The target was a DUF4129 domain-containing protein from Vulcanisaeta.

Target sequence: MPFTVSNGAYPELHPEGEVVGNALVFHSPGCHVIRVRVGNDIAESHKILIVEDYGQDIMSAFRANMAMHGLEGIENKTPREVCMELASRGGLMSEANCESWVSLRVFEAVRYGHVDIDRKSYEDFIRGLTKLRDALVMGGCPA

Starting minibinder sequence: RPYYYRLLDSVRAGNTVYFALYDENDDRYFVLRIRRDPSGRVLSEAVDLDDADAARAYVRPAAAR

Computed backbone of the complex, before any changes:
Amino acid sequence: MPFTVSNGAYPELHPEGEVVGNALVFHSPGCHVIRVRVGNDIAESHKILIVEDYGQDIMSAFRANMAMHGLEGIENKTPREVCMELASRGGLMSEANCESWVSLRVFEAVRYGHVDIDRKSYEDFIRGLTKLRDALVMGGCPA
Amino acid sequence: RPYYYRLLDSVRAGNTVYFALYDENDDRYFVLRIRRDPSGRVLSEAVDLDDADAARAYVRPAAAR
Repeated sequence: MPFTVSNGAYPELHPEGEVVGNALVFHSPGCHVIRVRVGNDIAESHKILIVEDYGQDIMSAFRANMAMHGLEGIENKTPREVCMELASRGGLMSEANCESWVSLRVFEAVRYGHVDIDRKSYEDFIRGLTKLRDALVMGGCPA
Repeated sequence: RPYYYRLLDSVRAGNTVYFALYDENDDRYFVLRIRRDPSGRVLSEAVDLDDADAARAYVRPAAAR
């Protein structure tokens, strides 16, 4: 028999959201906080980042990181051209890093529309940004 | 448009609360564990699981071993 809710641990959702039946329903993207009462105490809880469009967020984050290294107008360059220019500016250690750089591969997939981007690919992209010198990690919830 | 997280199970054990959730938007299962440590600080973590049964089993540690 599956075990279900009825033990008083109800979430409070911020900045928006509601509990409808057995579902948490959010109506906007962004960082959400699930708070819960434990006994008589109010406790802050886990932060959930809801992303409206993974592809759009990936493109924006990649552009921001390229701009930080002085690369503008990347829409007019091939991914390899972008990566080679980045490496020449010291943003990556070497051109060889381009072949194994998961963020570049995910960026290419988004840019050329080959696959639907899922949450795992988005997280891989964010994690791969750590290969950049002074990476801007813009997609997560604070703290 | 709405984003749905289905609550599969929740368990409260003293100062710890577990939520087993299915993220319908990304087709993933996870458990939130939220607790208060002895100093009164709130701690939380999320643990990804492979399916609904795994998520439910994670919140039921009293089915114990």

All structures and effects on binding here are predictions rather than measurements, and they may be mistaken.

## Mutant 1: L7Y and R60K

The first mutant swapped L to Y at position 7 and R to K at position 60, and predicted binding was weaker. Binder L7, in the first strand, had shared a backbone hydrogen bond with target N22, while helical R60 had no lasting contact. The mutant could not be placed reliably on the target, so neither swap could be singled out. The starting design remained the incumbent.

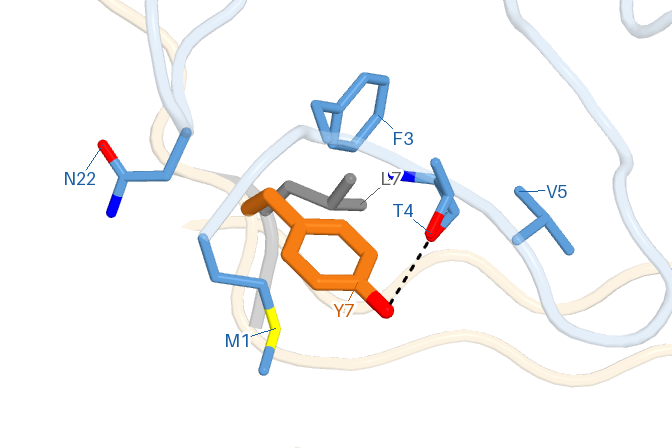
L to Y at position 7 near target F3 and N22, with the old side chain gray, the new one orange and target residues blue. Throughout, dashed lines are the polar contacts of just the one model drawn; the text counts only contacts that most of the models share.

## Mutant 2: Y3G and L8K

Swapping Y to G at position 3 and L to K at position 8 was predicted to be very harmful. Binder Y3 had paired with the backbone of target F26 and rested against F26, S28 and I50, whereas binder L8 only grazed target F3. No dependable bound structure emerged. Losing the ring was a plausible cause, though it was not tested alone.

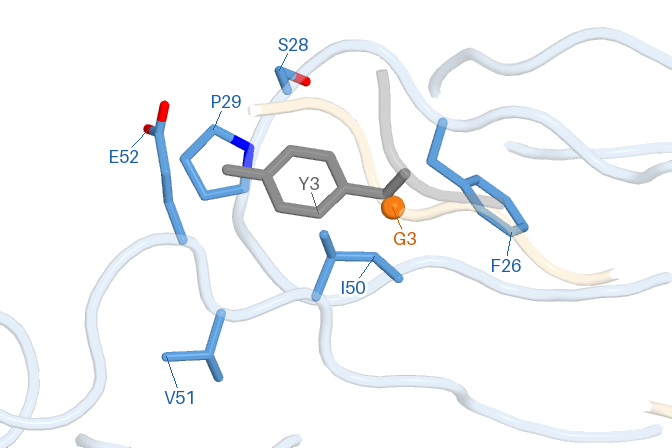
Y to G at position 3, with target F26, S28 and I50.

## Mutant 3: P2N and F19Y

With P to N at position 2 and F to Y at position 19, predicted affinity was about unchanged. The loop asparagine hydrogen bonded to target H27, which proline had only brushed. In the second strand, the tyrosine kept target V36 but traded P11 for F3 and V5. These new contacts brought no net gain, and neither swap was kept.

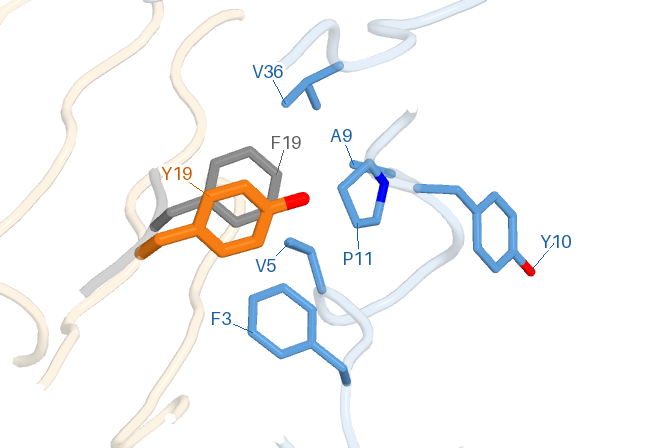
F to Y at position 19, with target F3, V5, P11 and V36.

## Mutant 4: Y4I

A lone swap of Y to I at position 4 was predicted to improve binding, and this mutant became the incumbent. The tyrosine had leaned on target V25, while isoleucine only skimmed A23, L24 and V25, so local contacts did not explain the gain. It may have come from a shift of the binder, which brought its R12 against target V5 and let its S44 hydrogen bond to the backbone of target S45.

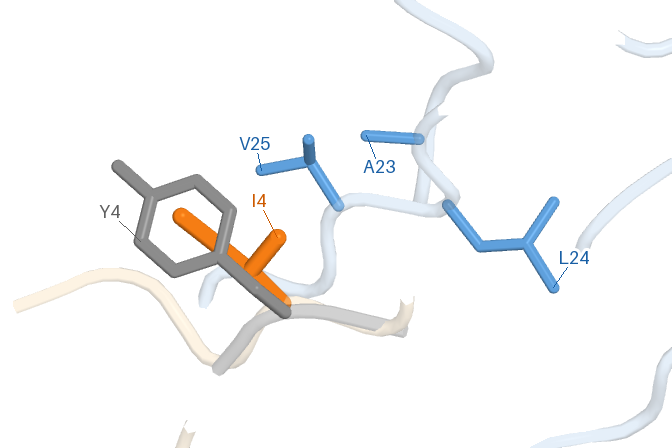
Y to I at position 4, with target A23, L24 and V25.

## Mutant 5: I34F and V42Q

Next came I to F at position 34 and V to Q at position 42, and predicted affinity increased. In the third strand, isoleucine had touched only target V36, whereas the larger ring also reached E44, S45 and H46. In the fourth strand, glutamine added a hydrogen bond to the backbone of target A43, something a valine side chain cannot offer. The binder shifted again. Either swap could have been responsible, and both were carried forward.

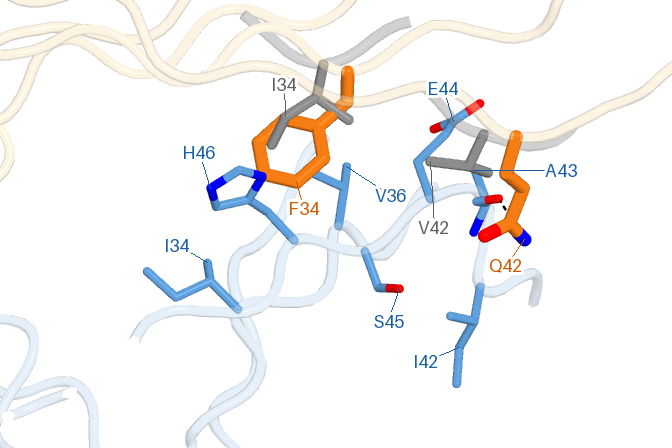
I to F at position 34 and V to Q at position 42, with target V36 and A43 through H46.

## Mutant 6: Y5W

Changing Y to W at position 5 lowered predicted affinity. The tyrosine had sat on a hydrophobic patch formed by target L24, F26, I34, I48 and I50. Tryptophan kept the backbone bond to L24 but stopped packing against it, and binder F19 and F30 lost target I34 and I48, respectively. The bulkier ring may have disturbed its neighbours in this setting. The incumbent stayed.

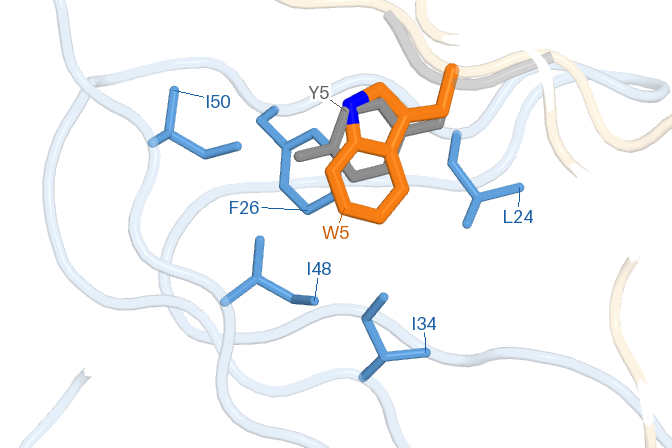
Y to W at position 5, with target L24, F26, I34, I48 and I50.

## Mutant 7: L7I

The swap of L to I at position 7 was predicted to be harmless, but offered no gain and was not kept. The backbone bond to target N22 survived while the side chain moved from target F3 to N22 and L24. This suggested that the exact side-chain shape mattered little here.

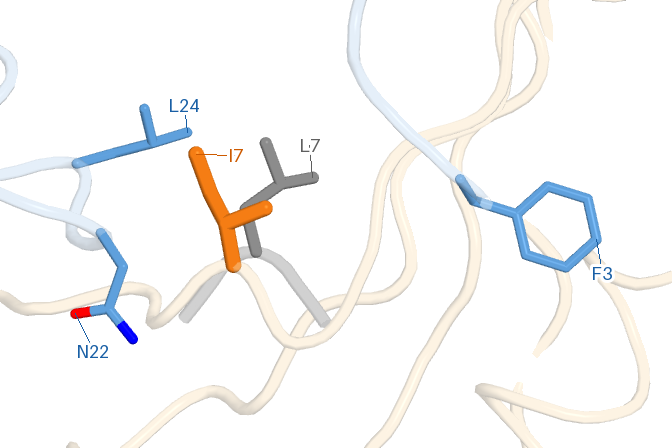
L to I at position 7, with target F3, N22 and L24.

## Mutant 8: Y3L and L7F

Together, Y to L at position 3 and L to F at position 7 were predicted to impair binding, and both were dropped. Each kept its backbone bond, and the phenylalanine touched target F3, N22 and L24. The leucine, however, packed only against target I50, giving up F26, S28 and P29. That reduced coverage was a likely cost, although the swaps were not separated.

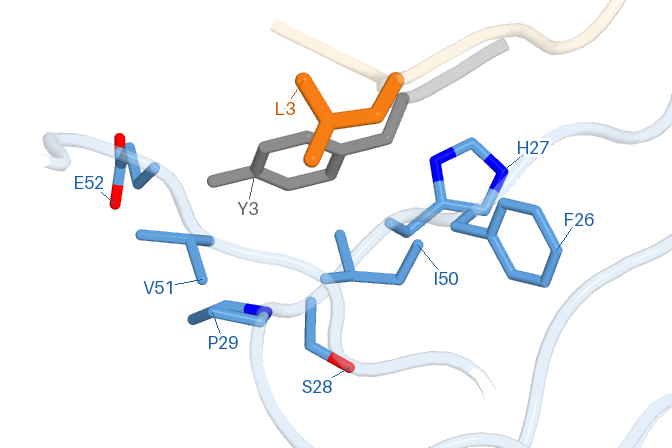
Y to L at position 3, with target F26, S28, P29 and I50.

## Mutant 9: L7P

After a swap of L to P at position 7, predicted binding was much weaker, so the incumbent stood. The backbone bond to target N22 vanished, and neighbouring binder R6 lost its hold on N22 too. Proline has no amide hydrogen to donate and fits poorly in strands, so it probably broke this end of the pairing between the chains.

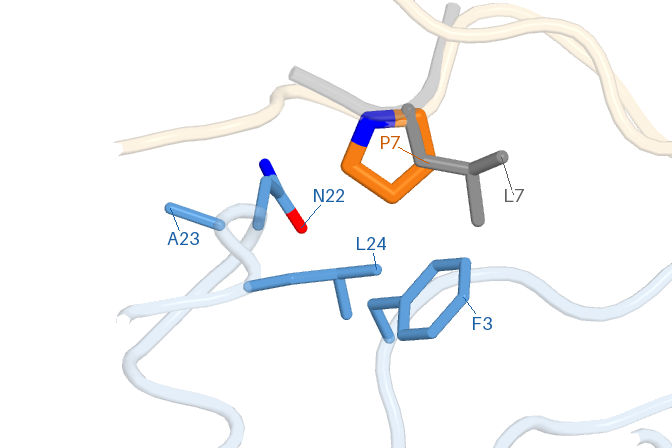
L to P at position 7, with target F3, N22, A23 and L24.

## Mutant 10: Y3V and F34H

This mutant combined Y to V at position 3 with F to H at position 34, and predicted affinity decreased sharply. Valine, like leucine earlier, kept the backbone bond but packed only against target I50. Histidine gained a hydrogen bond to the backbone of target S45 while losing V36 and E44. Poorer hydrophobic coverage at both sites may have added up. Neither swap was retained.

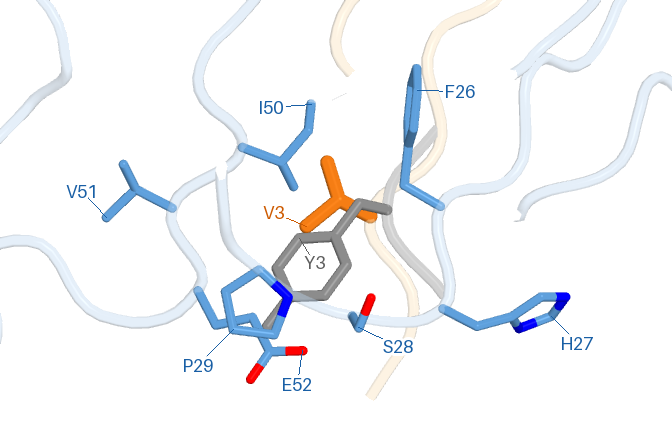
Y to V at position 3, with target F26, S28, P29 and I50.

## Mutant 11: Q42R

Swapping Q to R at position 42 left predicted binding about the same, and glutamine stayed. Arginine no longer packed against target A43, but still hydrogen bonded to its backbone and lay against E44. Either long polar side chain seemed able to serve, with no evident benefit from the added charge.

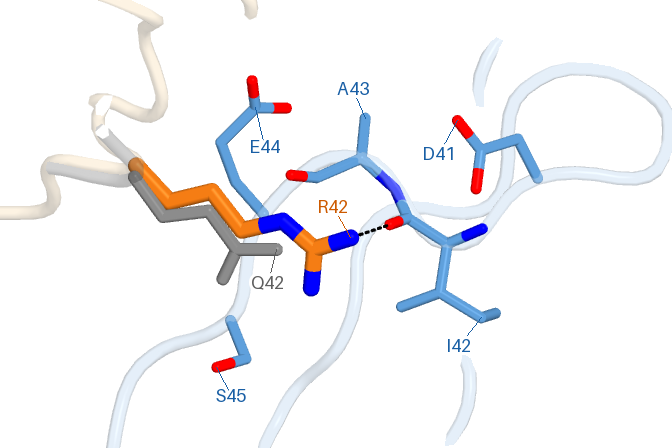
Q to R at position 42, with target A43 and E44.

## Mutant 12: Y5L

Going from Y to L at position 5 was predicted to be harmful, and the swap was discarded. Leucine preserved the backbone bond to target L24, yet of the hydrophobic patch it reached only F26. Binder F30 also lost target I48. Leucine was apparently too small to span the surface that tyrosine had covered.

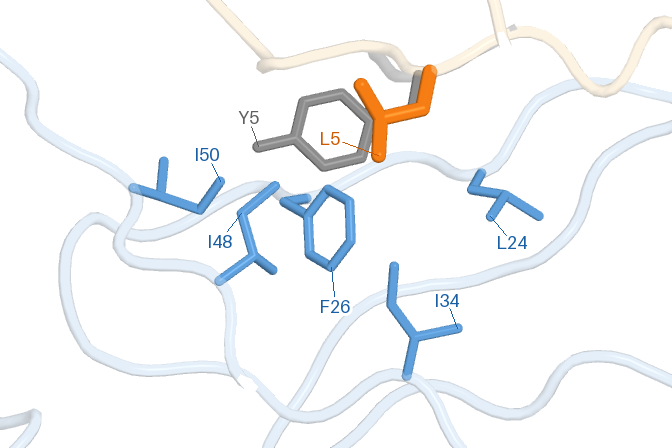
Y to L at position 5, with target L24, F26, I34, I48 and I50.

## Mutant 13: L7Q and F34M

The pair L to Q at position 7 and F to M at position 34 was predicted to be harmless, without displacing the incumbent. Glutamine retained the backbone bond to target N22. Methionine touched target V36, E44, S45 and H46 just as phenylalanine had, suggesting that nonpolar reach mattered more than aromaticity there.

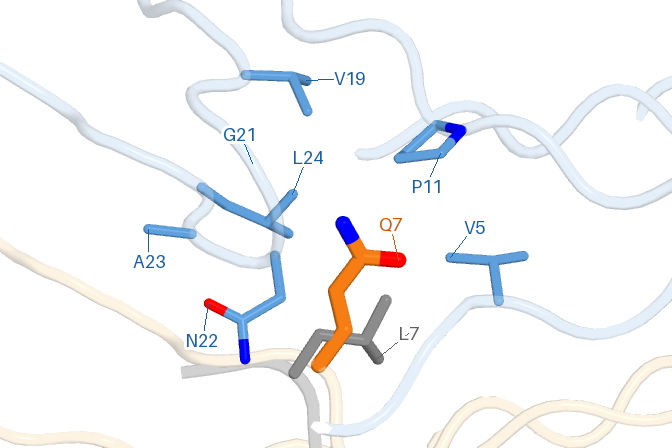
L to Q at position 7, with target N22 and L24.

## Mutant 14: F19I and E45T

With F to I at position 19 and E to T at position 45, predicted affinity hardly moved, and neither swap was adopted. Isoleucine left target P11, I34 and V36 for V5, while binder S10 and V17 also picked up target V5, perhaps compensating. Binder position 45, in the fourth strand, only grazed target H46 with either residue.

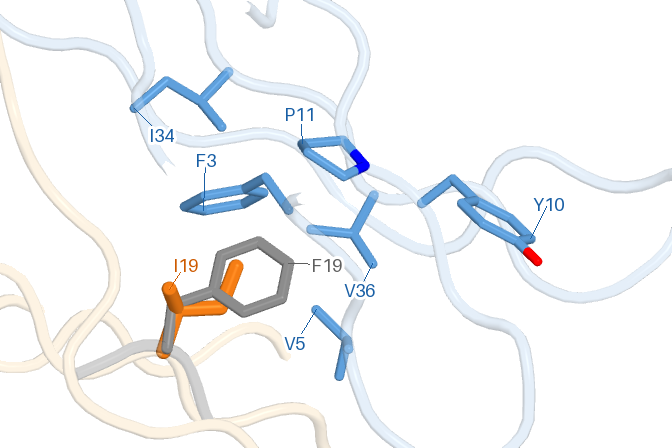
F to I at position 19, with target V5, P11, I34 and V36.

## Mutant 15: L7I and F30M

Combining L to I at position 7 with F to M at position 30 made little difference to predicted binding, so the incumbent held. Isoleucine again kept the backbone bond to target N22. In the third strand, binder F30 had touched target I48, whereas methionine found no stable partner, so that contact appeared dispensable.

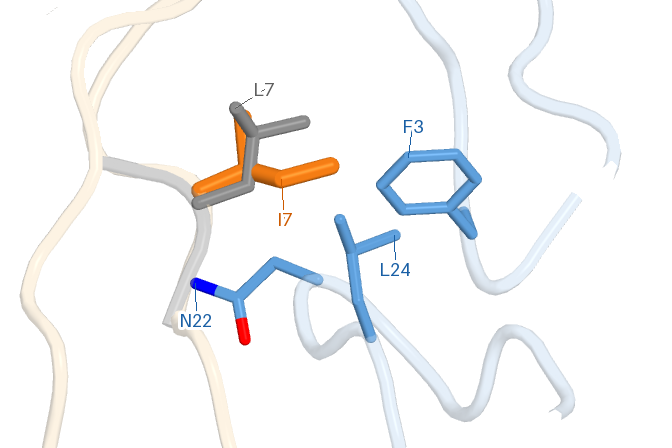
L to I at position 7, with target F3, N22 and L24.

## Mutant 16: R1Y and L43W

Swaps of R to Y at position 1 and L to W at position 43 were predicted to be neutral and were not kept. The terminal tyrosine reached target E52, where arginine had made no lasting contact. Tryptophan lost leucine's faint touch on target E44. Both positions seemed peripheral.

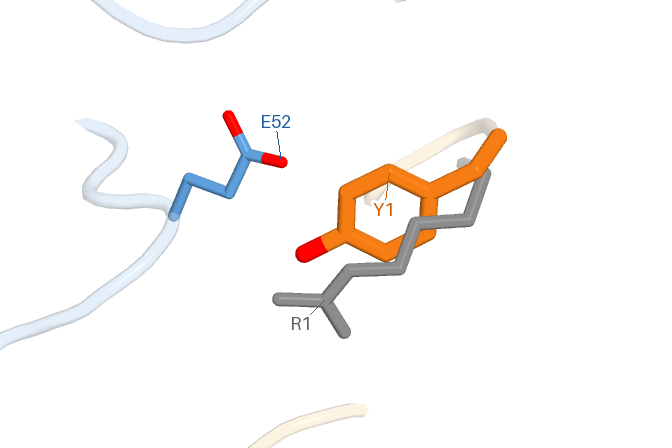
R to Y at position 1, with target E52.

## Mutant 17: L7M and L21H

For L to M at position 7 plus L to H at position 21, predicted affinity was far lower, and the mutant was set aside. Methionine preserved leucine's contacts with target F3 and N22. In the second strand, histidine pressed against target L24, which leucine had scarcely reached, and binder Y5 lost target I50. A polar ring beside the hydrophobic patch was the likelier problem, though no mutant isolated it.

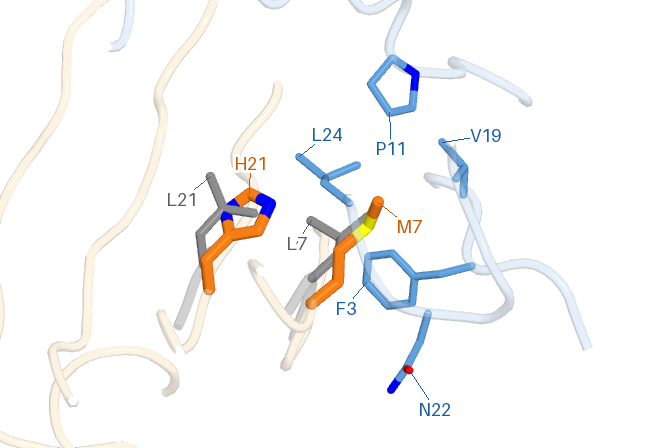
L to M at position 7 and L to H at position 21, with target F3, N22 and L24.

## Mutant 18: Y5W and F19Y

Pairing Y to W at position 5 with F to Y at position 19 was predicted to be helpful, making this the incumbent. Tryptophan kept the backbone bond and target F26, I48 and I50, trading packing against L24 and I34 for R119. Tyrosine kept target I34 and V36, left P11, and hydrogen bonded to H46. The binder shifted, its R12 and R28 forming salt bridges with target E44 and D116, respectively.

The tryptophan alone had weakened predicted binding, and the tyrosine had been part of a neutral pair on the starting design. The two may have cooperated, but tyrosine was never tried alone on this background.

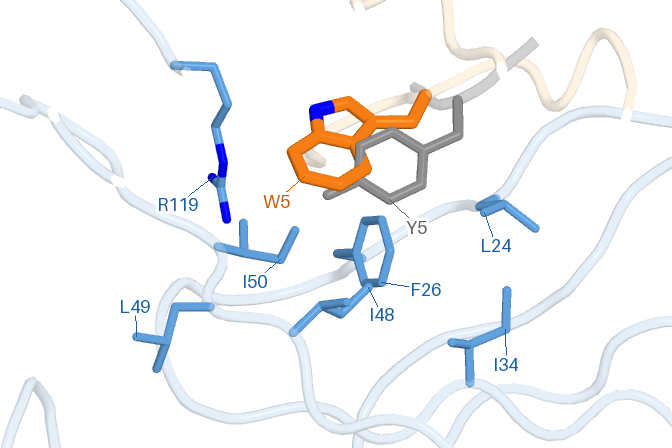
Y to W at position 5, with target F26, I48, I50 and R119.

## What the predictions favored

Mutant 18 was the best overall, with much stronger predicted binding than the start and a confidently modelled interface. Its new residues were I4, W5, Y19, F34 and Q42.

Final sequence: RPYIWRLLDSVRAGNTVYYALYDENDDRYFVLRFRRDPSGRQLSEAVDLDDADAARAYVRPAAAR

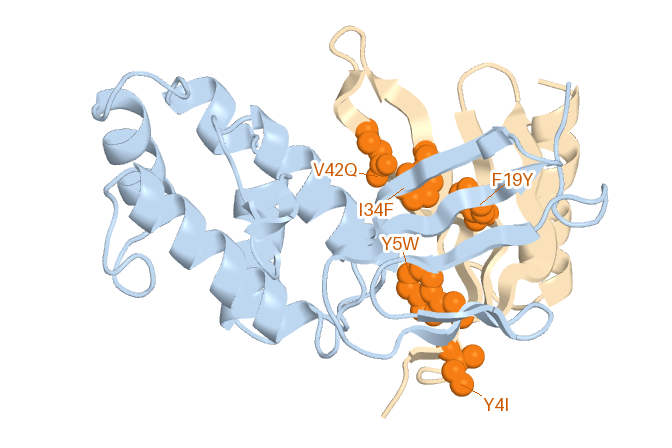
The final complex, with the target pale blue, the binder pale orange and side chains that differ from the start as orange spheres.

The predictions favored a first strand whose positions 3, 5 and 7 paired with the backbone of target F26, L24 and N22. Aromatic residues did best at the first two, covering the surface around target F26, I48 and I50: tyrosine at binder position 3, and tyrosine at 5, or tryptophan when accompanied by Y19. Binder position 7 accepted leucine, isoleucine or glutamine, and position 4 preferred isoleucine to tyrosine.

Across the rest of the binder's sheet, the favored combination was tyrosine at 19 and a large nonpolar residue at 34, both against target H46, with a long polar residue at 42 bonding to the target backbone. In the final model, binder R12 and R28 supplied salt bridges, and the third and fourth strands also met the target helix at R119, E123 and R127, an arrangement no further swap probed.

The predictions most clearly disfavored proline at binder position 7, and also leucine at 5. On the less direct evidence of paired swaps, they argued against smaller residues at 3, aromatics at 7, and histidine at 21 or 34.